A helical surface that mixes leucines and isoleucines with lysines, aspartates and glutamates poses a double problem: a binder has to cover the greasy side chains while accommodating charges of both signs. Here that surface belonged to a GatB/YqeY domain-containing protein from an unclassified Parcubacteria group organism, and the binder was an antibody Fv. Every structure and binding effect was computed, not measured.

Target sequence: MSLKQKIQEDLNSALKARENLKRVVLSSLLSAIHNKEIEKRTIQKLQEAAELTDEEIIKVIQTEIKKRKQAIELYEKGNRPELAKKEKEEMDILLKYILI

Starting Fv: VH: EVQLQQSGPELVQPGASVKISCKTSGYSSEEYNLHWVKQSHGKSLEWIGGILPGIEITSYKQSFKDKATLTVDKSSSTAYMELNSLTSEDSAVYYCATVLFRYWGQGTLVTVSA VL: DILLTQSPAILSVSPGERVSFSCRASQSMSKYLHWFQQRINGSPRLLIEYTSFLRSGIPSRFSGSGSGTDFTLTINSVESEDIADYYCQQVNFTPATFGSGTKLEIK

Backbone model:
């Protein structure tokens, strides 16, 4: 089982449990993984889709975490703690896959 | 091939500090994302914390927040864990591991003299 | 923290026998459970990820199963090189926790 498959299983579970924030975050993550797979296929000149390794998926997850961390800093500087809290909740969902 | 090489065994006195290193090689990314794990003699493994230096995130198990400090020197591909205010309960083998736990260092024995 | 209880503490079997290691979680969880082997003087070695997925390079005699609170590692036909301690690990709840361990001895 790949990390991508585990993320997909968690998305499916979030859909069934009506965990809306988790669903949105994991759907966005899978889209980012897909986009990176397209990029990998192009760079490596493969005729078919190139799946990311789990290490490459970790890299995508870190990029998505970094985006939320930067947003938190901006919202805190702008005195918008409610928006910073939402971004932190999203970041924590992603962190589950790499810092437990 | 991913390899994690840890510093050698330490014999230290109570109240002192120790700094354990974990040098990585063959890791496929520039990331030095690592977990640290404690194993007391005859006991199971205990997660201490983890570090993601590329995005500047460090996380600790609550019981280790005042005990351990995790750092990375990217120029030398070396991660460090510092343990402060050592007691006999800190005597253990300490491991570094990659974030998926697929690769582990050889362990560093820390012995705190009674 | 999630308690993982492994039983028995020691398994003693003959070469070629089938052996099963039990790991019980203190509360129900998804399949975020891993199995490790640790030989004497060795580092932990990841055998099985996510309950049942065998790591690359691990012999096919190893398998894993379970759900909820009860998880099992099985060696279909034990070999002398399998002498080791075996640990389960959950990564479903923060912080990650390891089981108490089961020692495998070969007669």
């Amino acid at each position: 089982m790949s990390l991508k498959q585990k993320i997909q299983e968690d998305l499916n579970s979030a859909l069934k449990a009506r965990e809306n924030l988790k669903r949105v975050v994991l759907s966005s993550l899978l889209s980012a993984i897909h986009n990176k797979e397209i990029e990998k296929r192009t760079i490596q000149k493969l005729q078919e889709a190139a799946e990311l390794t789990d290490e490459e998926i970790i890299k995508v997850i870190q990029t998505e975490i970094k985006k939320r961390k930067q947003a938190i800093e901006l919202y805190e500087k702008g005195n918008r703690p409610e928006l910073a809290k939402k971004e932190k909740e999203e970041m924590d969902i992603l962190l589950k896959y790499i810092l437990i | 091939e991913v390899q994690l090489q840890q510093s050698g065994p330490e014999l230290v006195q109570p109240g002192a500090s120790v700094k354990i290193s974990c040098k990585t090689s063959g890791y496929s990314s520039e990331e030095y994302n690592l977990h640290w794990v404690k194993q007391s003699h005859g006991k199971s493994l205990e997660w201490i914390g983890g570090i993601l230096p590329g995005i500047e995130i460090t996380s600790y198990k609550q019981s280790f927040k005042d005990k351990a400090t995790l750092t990375v020197d990217k120029s030398s591909s070396t991660a460090y864990m510092e343990l402060n205010s050592l007691t006999s309960e800190d005597s253990a083998v300490y491991y570094c591991a990659t974030v998926l736990f697929r690769y582990w260092g050889q362990g560093t024995l820390v012995t705190v003299s009674a | 923290d999630i308690l993982l209880t492994q039983s028995p503490a020691i398994l003693s079997v003959s070469p070629g026998e089938r052996v099963s290691f039990s790991c019980r979680a203190s509360q129900s969880m998804s399949k975020y459970l891993h199995w490790f082997q640790q030989r004497i003087n060795g580092s932990p070695r990841l055998l099985i990820e996510y309950t049942s997925f065998l790591r690359s390079g691990i012999p096919s005699r190893f398998s894993g199963s379970g759900s909820g609170t009860d998880f099992t590692l099985t060696i279909n036909s034990v070999e002398s090189e399998d002498i080791a301690d075996y640990y389960c690990q959950q990564v479903n709840f923060t912080p990650a926790t390891f089981g108490s361990g089961t020692k495998l001895e070969i007669k």

Numbering runs sequentially along each chain, not by an antibody scheme. Binder residues are marked heavy or light, and all others are the target's.

## Heavy 33 and 99

Heavy Asn33Asp + Val99Pro left predicted binding about level with the start. The aspartate preserved a hydrogen bond to target Gln62, while the proline gave up Ile58 and only grazed Ile98 and Leu99. Neither edit was kept.

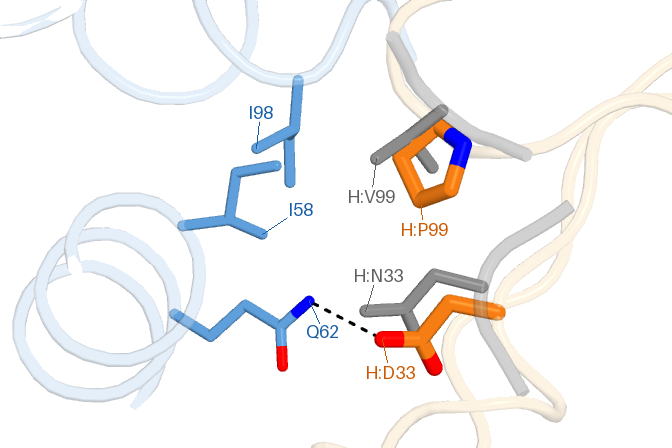
Heavy Asn33Asp + Val99Pro near target Ile58, Gln62 and Ile98, with old side chains gray, new ones orange and target residues blue. Here and below, any dashes link polar atoms that lie close in one sampled model; some don't hold up in repeat predictions, and the text doesn't count them.

## Heavy 29 and 56

Heavy Ser29Phe + Glu56Asp was computed to be unfavorable. The phenylalanine found no steady partner, and heavy 56 lost its backbone hydrogen bond to target Lys69. The Fv shifted, gaining a salt bridge to Lys59 but breaking the bond between heavy Asn33 and Gln62.

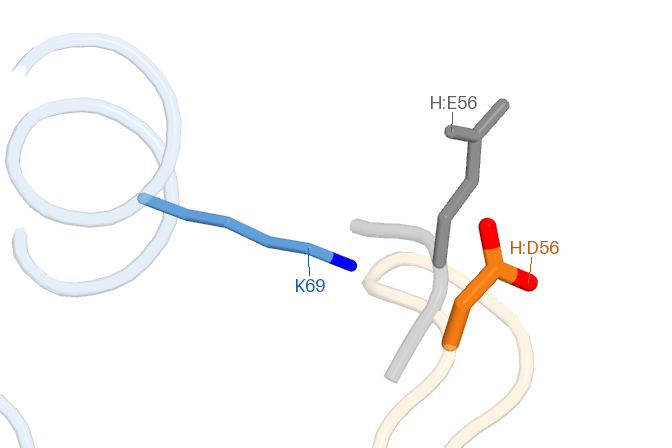
Heavy Glu56Asp beside target Lys69.

## Heavy 31 and light 50

Heavy Glu31Tyr + light Tyr50Trp made little predicted difference. Heavy 31 remained at the fringe of the interface. The tryptophan stayed against target Lys6 and exchanged Met1 for Leu3, apparently an even trade of hydrophobic neighbors.

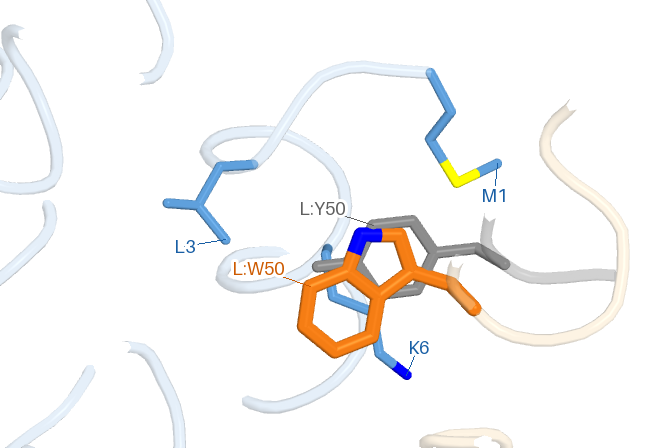
Light Tyr50Trp with target Met1, Leu3 and Lys6.

## Heavy 33 and 101

With heavy Asn33Ser + Phe101Val, predicted binding was essentially unchanged. Serine still hydrogen-bonded to target Gln62, suggesting that several small polar side chains could do this job. Heavy 101 had no lasting target contact before or after.

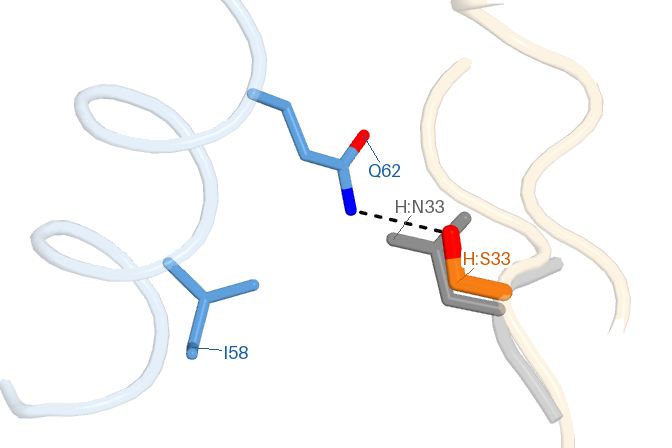
Heavy Asn33Ser with target Ile58 and Gln62.

## Heavy 100 and light 92

Heavy Leu100Ile + light Asn92Arg gave a poorer predicted binder. Isoleucine met target Ile58 as leucine had, and the arginine lost the asparagine's faint touch on Lys96. The cost may have arisen elsewhere, since heavy Trp47 left Ile100 and light Tyr32 no longer rested against Asp10.

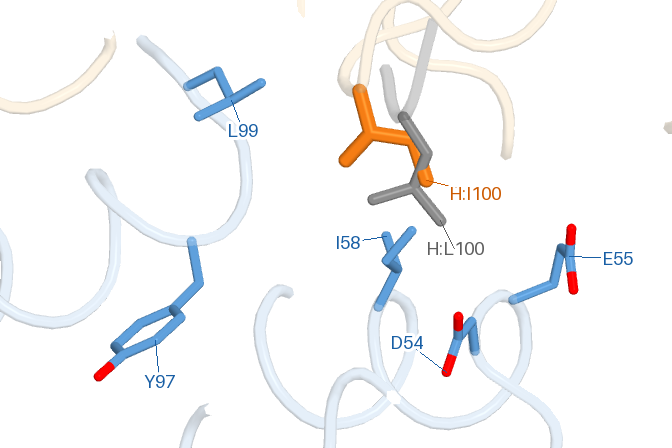
Heavy Leu100Ile among target Asp54, Glu55, Ile58, Tyr97 and Leu99.

## Heavy 101 and light 95

Heavy Phe101Tyr + light Pro95Leu was computed to be unfavorable. The tyrosine reached target Ile100 and hydrogen-bonded to its backbone, while light 95 lost its marginal contact there. Light Tyr32 also parted from Asp10 and light Tyr50 from Lys6, which may have outweighed the new bond.

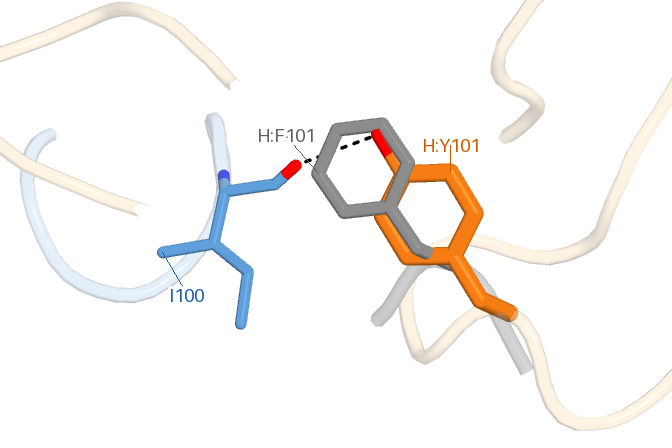
Heavy Phe101Tyr beside target Ile100.

## Heavy 57 and light 30

Heavy Ile57Pro + light Ser30Val was a far poorer predicted binder. The isoleucine had covered target Leu95 and Leu99, whereas neither new residue made a steady contact. Neighboring heavy Glu56 lost its backbone bond to Lys69, so proline may have both removed hydrophobic contact and distorted the loop.

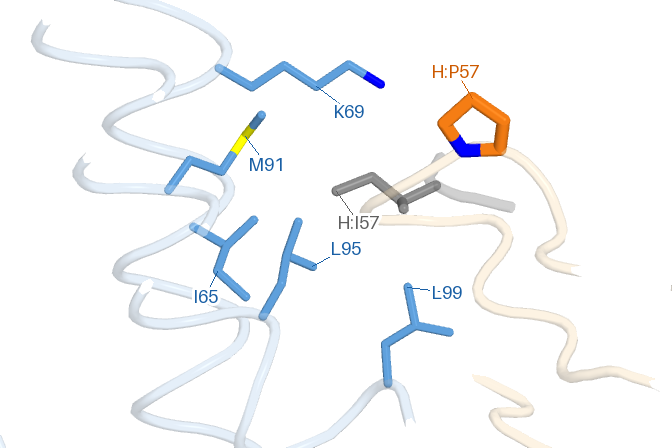
Heavy Ile57Pro with target Ile65, Lys69, Met91, Leu95 and Leu99.

## Heavy 33 and light 50

Heavy Asn33Phe + light Tyr50Leu was computed to be strongly unfavorable. Phenylalanine exchanged the hydrogen bond to target Gln62 for contact with Leu95, Ile98 and Leu99, but the pose shifted and heavy Leu52 lost the latter two. The ring was perhaps too bulky. Light Leu50 retained Lys6 but not Met1.

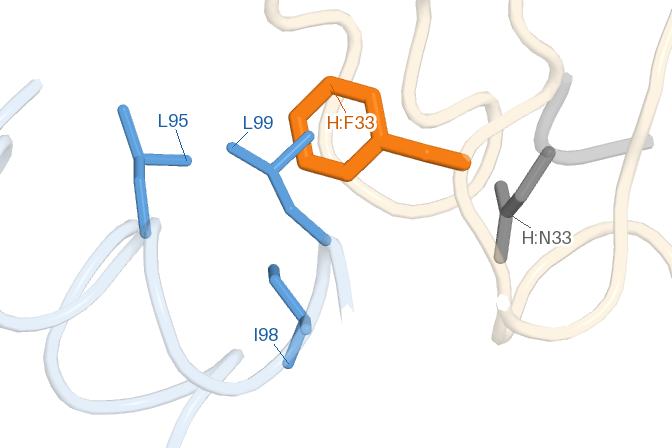
Heavy Asn33Phe with target Leu95, Ile98 and Leu99, the old binder overlaid on the new pose.

## Heavy 100 and light 31

Heavy Leu100Phe + light Lys31Arg produced a better predicted binder and replaced the start as the best design so far. The phenylalanine held target Ile58 and extended to Leu3 and Asp54. Where lysine had no steady partner, arginine lay against Met1 and formed a salt bridge with Glu9. The broader ring, the new charge pair or both could explain the gain.

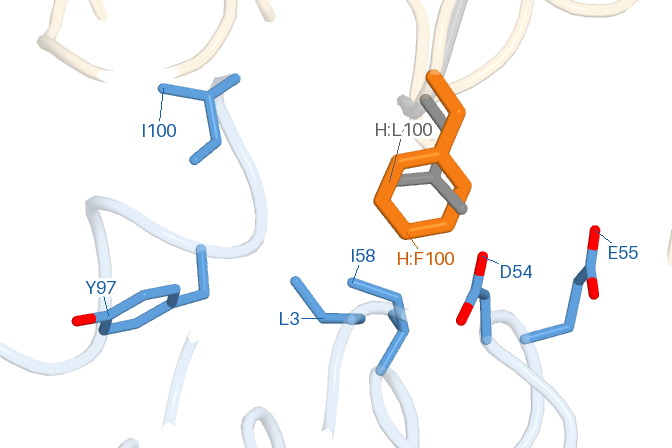
Heavy Leu100Phe among target Leu3, Asp54, Glu55, Ile58, Tyr97 and Ile100.

## Heavy 102 and light 94

On this new background, heavy Arg102Phe + light Thr94Asp made a much poorer predicted binder. The salt bridge to target Asp54 vanished with nothing in its place, and heavy Phe100 lost Asp54 too. Light 94 was peripheral either way, making the missing charge pair the likelier cause.

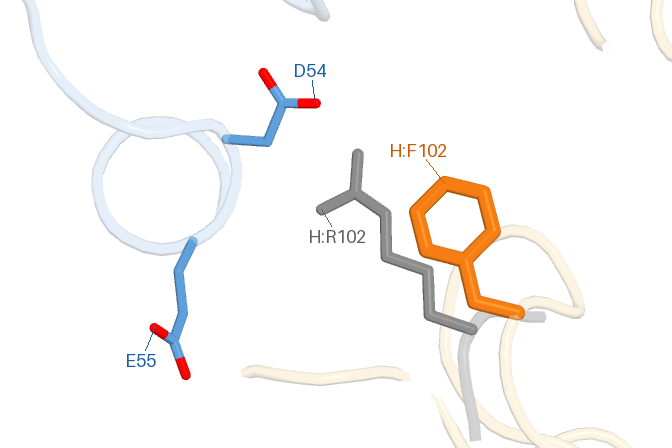
Heavy Arg102Phe with target Asp54 and Glu55.

## Light 92 and 94

Light Asn92Tyr + Thr94Leu was computed to be unfavorable. The asparagine had formed a hydrogen bond to target Lys6 and a backbone one to Lys96, and tyrosine kept neither. Leucine settled against Leu99 and Ile100, apparently too little compensation.

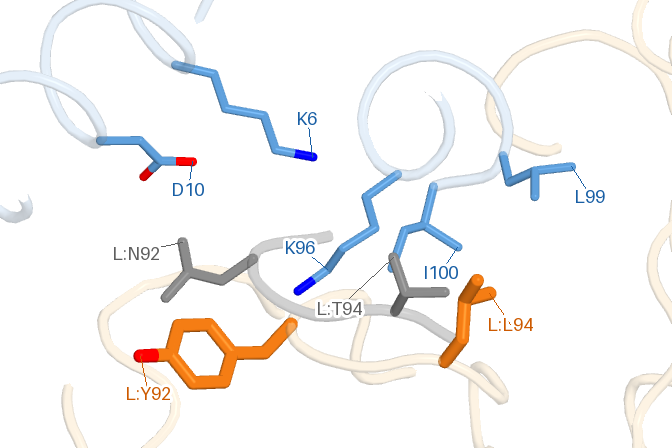
Light Asn92Tyr + Thr94Leu with target Lys6, Asp10, Lys96, Leu99 and Ile100.

## Heavy 32 and 99

Heavy Tyr32Phe + Val99Gln was computed to be favorable, and both edits joined the best design so far. Valine had only brushed target Ile98. The longer glutamine hydrogen-bonded to that residue's backbone and leaned on Ile58. Heavy 32 made no steady contact in either form, so the contacts pointed to glutamine, though no variant separated the edits.

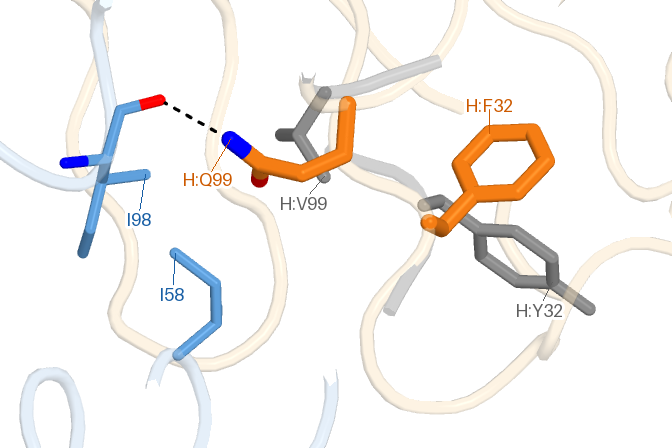
Heavy Tyr32Phe + Val99Gln with target Ile58 and Ile98.

## Light 53 and 94

Light Phe53Asp + Thr94Leu was predicted to be roughly neutral and was not kept. Aspartate replaced the ring's contact on target Met1 with a hydrogen bond to its backbone. Leucine traded Lys96 for Leu99 and Ile100, while the bond to Lys6 passed from light Asn92 to light Val91.

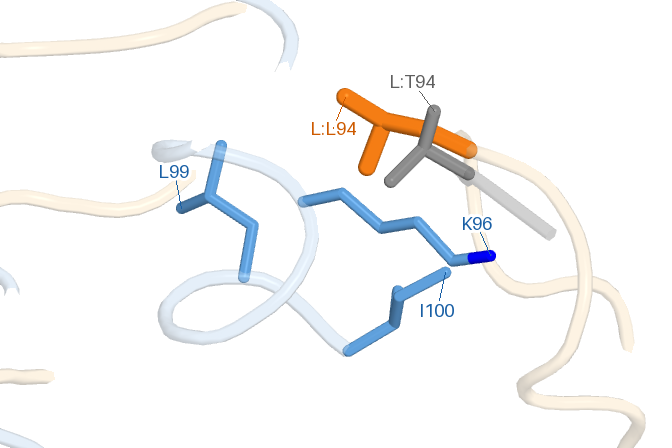
Light Thr94Leu with target Lys96, Leu99 and Ile100.

## Heavy 31 and light 94

Heavy Glu31Asp + light Thr94Leu yielded a far poorer predicted binder. The shorter acid lost target Lys59, and the leucine moved from Lys96 to Asp92, Leu95 and Ile100 in a shifted pose. That shift probably mattered, as heavy Asn33, Gln99 and Phe100 lost Gln62, Ile58 and Leu3, respectively.

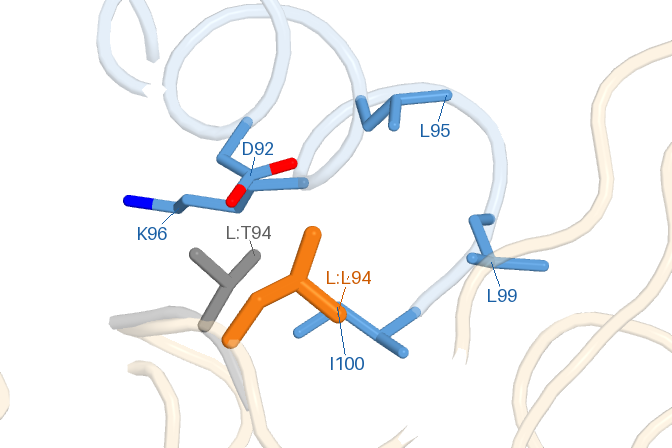
Light Thr94Leu with target Asp92, Leu95, Lys96, Leu99 and Ile100, the old binder overlaid on the new pose.

## Heavy 100 and light 32

Heavy Phe100Lys + light Tyr32Lys was computed to be highly unfavorable. The phenylalanine had spanned target Leu3, Asp54 and Ile58, and the tyrosine had covered Met1 and Lys6 while hydrogen-bonding to Glu9. Flexible cations were plausibly poor substitutes for these rings, but the modelled complex was too uncertain to show new contacts.

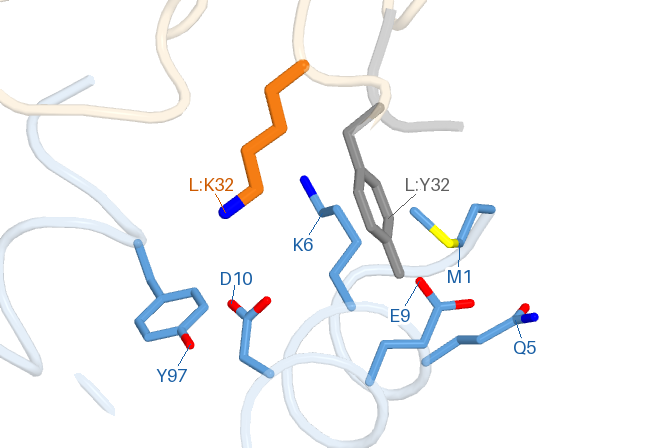
Light Tyr32Lys with target Met1, Gln5, Lys6, Glu9, Asp10 and Tyr97.

## Heavy 59 and 100

Heavy Ser59Tyr + Phe100Tyr was a poorer predicted binder. Heavy 59 stayed on target Leu99. Heavy Tyr100 kept Ile58 but left Leu3 and Asp54 for Ile100 and Tyr97, bonding to the latter's backbone. Satisfying the added hydroxyl may have moved the loop, since heavy Arg102 lost its salt bridge to Asp54.

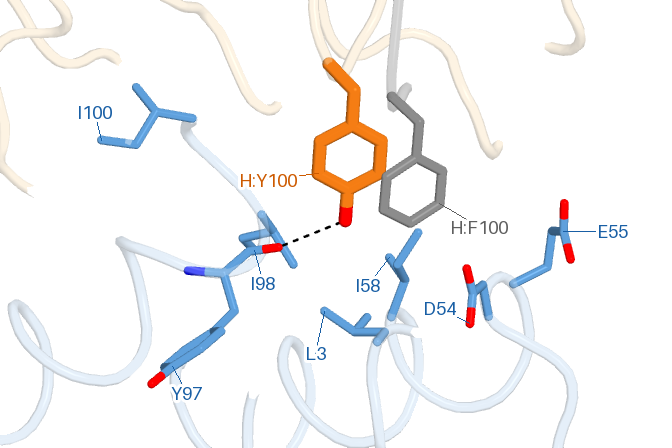
Heavy Phe100Tyr among target Leu3, Asp54, Ile58, Tyr97 and Ile100.

## Light 32 and 94

For light Tyr32Leu + Thr94Leu, the computed effect was strongly unfavorable. Light Leu32 held target Lys6 but lost Met1 and the hydrogen bond to Glu9, while light 94 switched from Lys96 to Leu99. Because light Thr94Leu had also appeared in a neutral variant, suspicion fell mainly on the missing tyrosine.

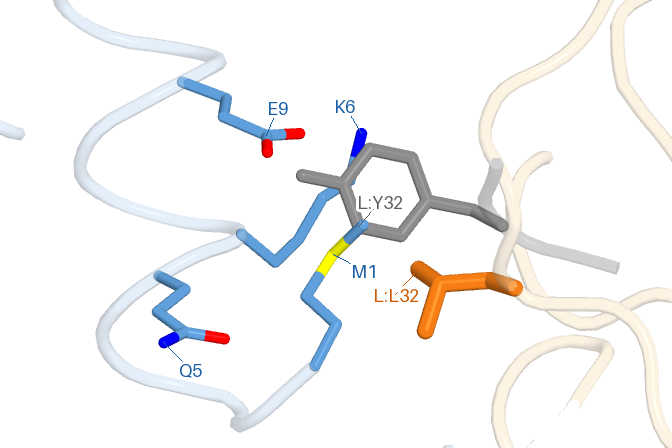
Light Tyr32Leu with target Met1, Gln5, Lys6 and Glu9.

## Heavy 30 and 31

Heavy Glu30Thr + Glu31Asp left predicted binding about the same and was not kept. Threonine skimmed target Glu55, and aspartate swapped contact with Lys59 for a hydrogen bond to Gln62. The earlier drop involving heavy Glu31Asp therefore seemed to depend on its pairing.

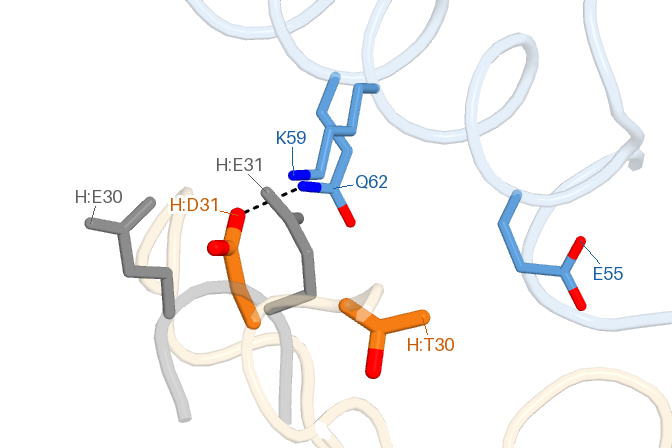
Heavy Glu30Thr + Glu31Asp with target Glu55, Lys59 and Gln62.

## What the predictions favor

The best design overall carried heavy Tyr32Phe + Val99Gln + Leu100Phe and light Lys31Arg. It was a far better predicted binder than the start, with a confidently modelled interface.

Final Fv: VH: EVQLQQSGPELVQPGASVKISCKTSGYSSEEFNLHWVKQSHGKSLEWIGGILPGIEITSYKQSFKDKATLTVDKSSSTAYMELNSLTSEDSAVYYCATQFFRYWGQGTLVTVSA VL: DILLTQSPAILSVSPGERVSFSCRASQSMSRYLHWFQQRINGSPRLLIEYTSFLRSGIPSRFSGSGSGTDFTLTINSVESEDIADYYCQQVNFTPATFGSGTKLEIK

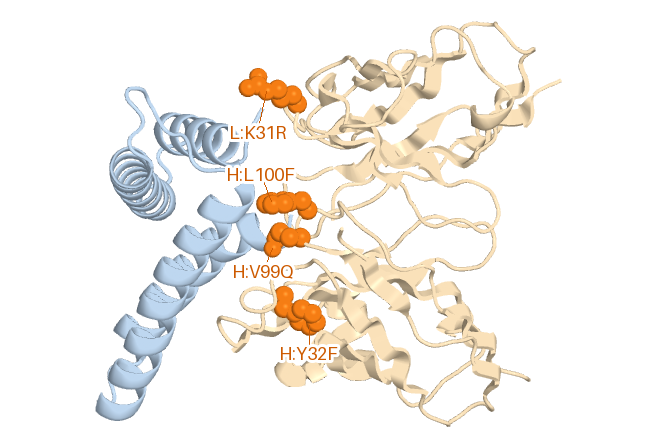
The final complex, with the target pale blue, the binder pale orange and side chains that differ from the start as orange spheres.

Around target Ile58, the predictions favor phenylalanine at heavy 100 to reach Leu3, glutamine at heavy 99 to bond with the Ile98 backbone, and arginine at heavy 102 to pair with Asp54 and Glu55. They also favor a hydrophobic isoleucine at heavy 57 against Leu95 and a small polar residue at heavy 33 for Gln62. Target Met1 and Glu9 suit light Arg31 and light Tyr32, which combine flat surfaces with polar groups, while light Asn92 supplies hydrogen bonds to Lys6 and Lys96.

Since edits came in pairs, these single-position preferences are inferences. With that caution, the predictions argue against proline at heavy 57, a bulky ring at heavy 33, lysine or tyrosine at heavy 100, and replacing heavy Arg102, light Tyr32 or light Asn92. They favor adding contact where the pose and its existing polar anchors can stay in place.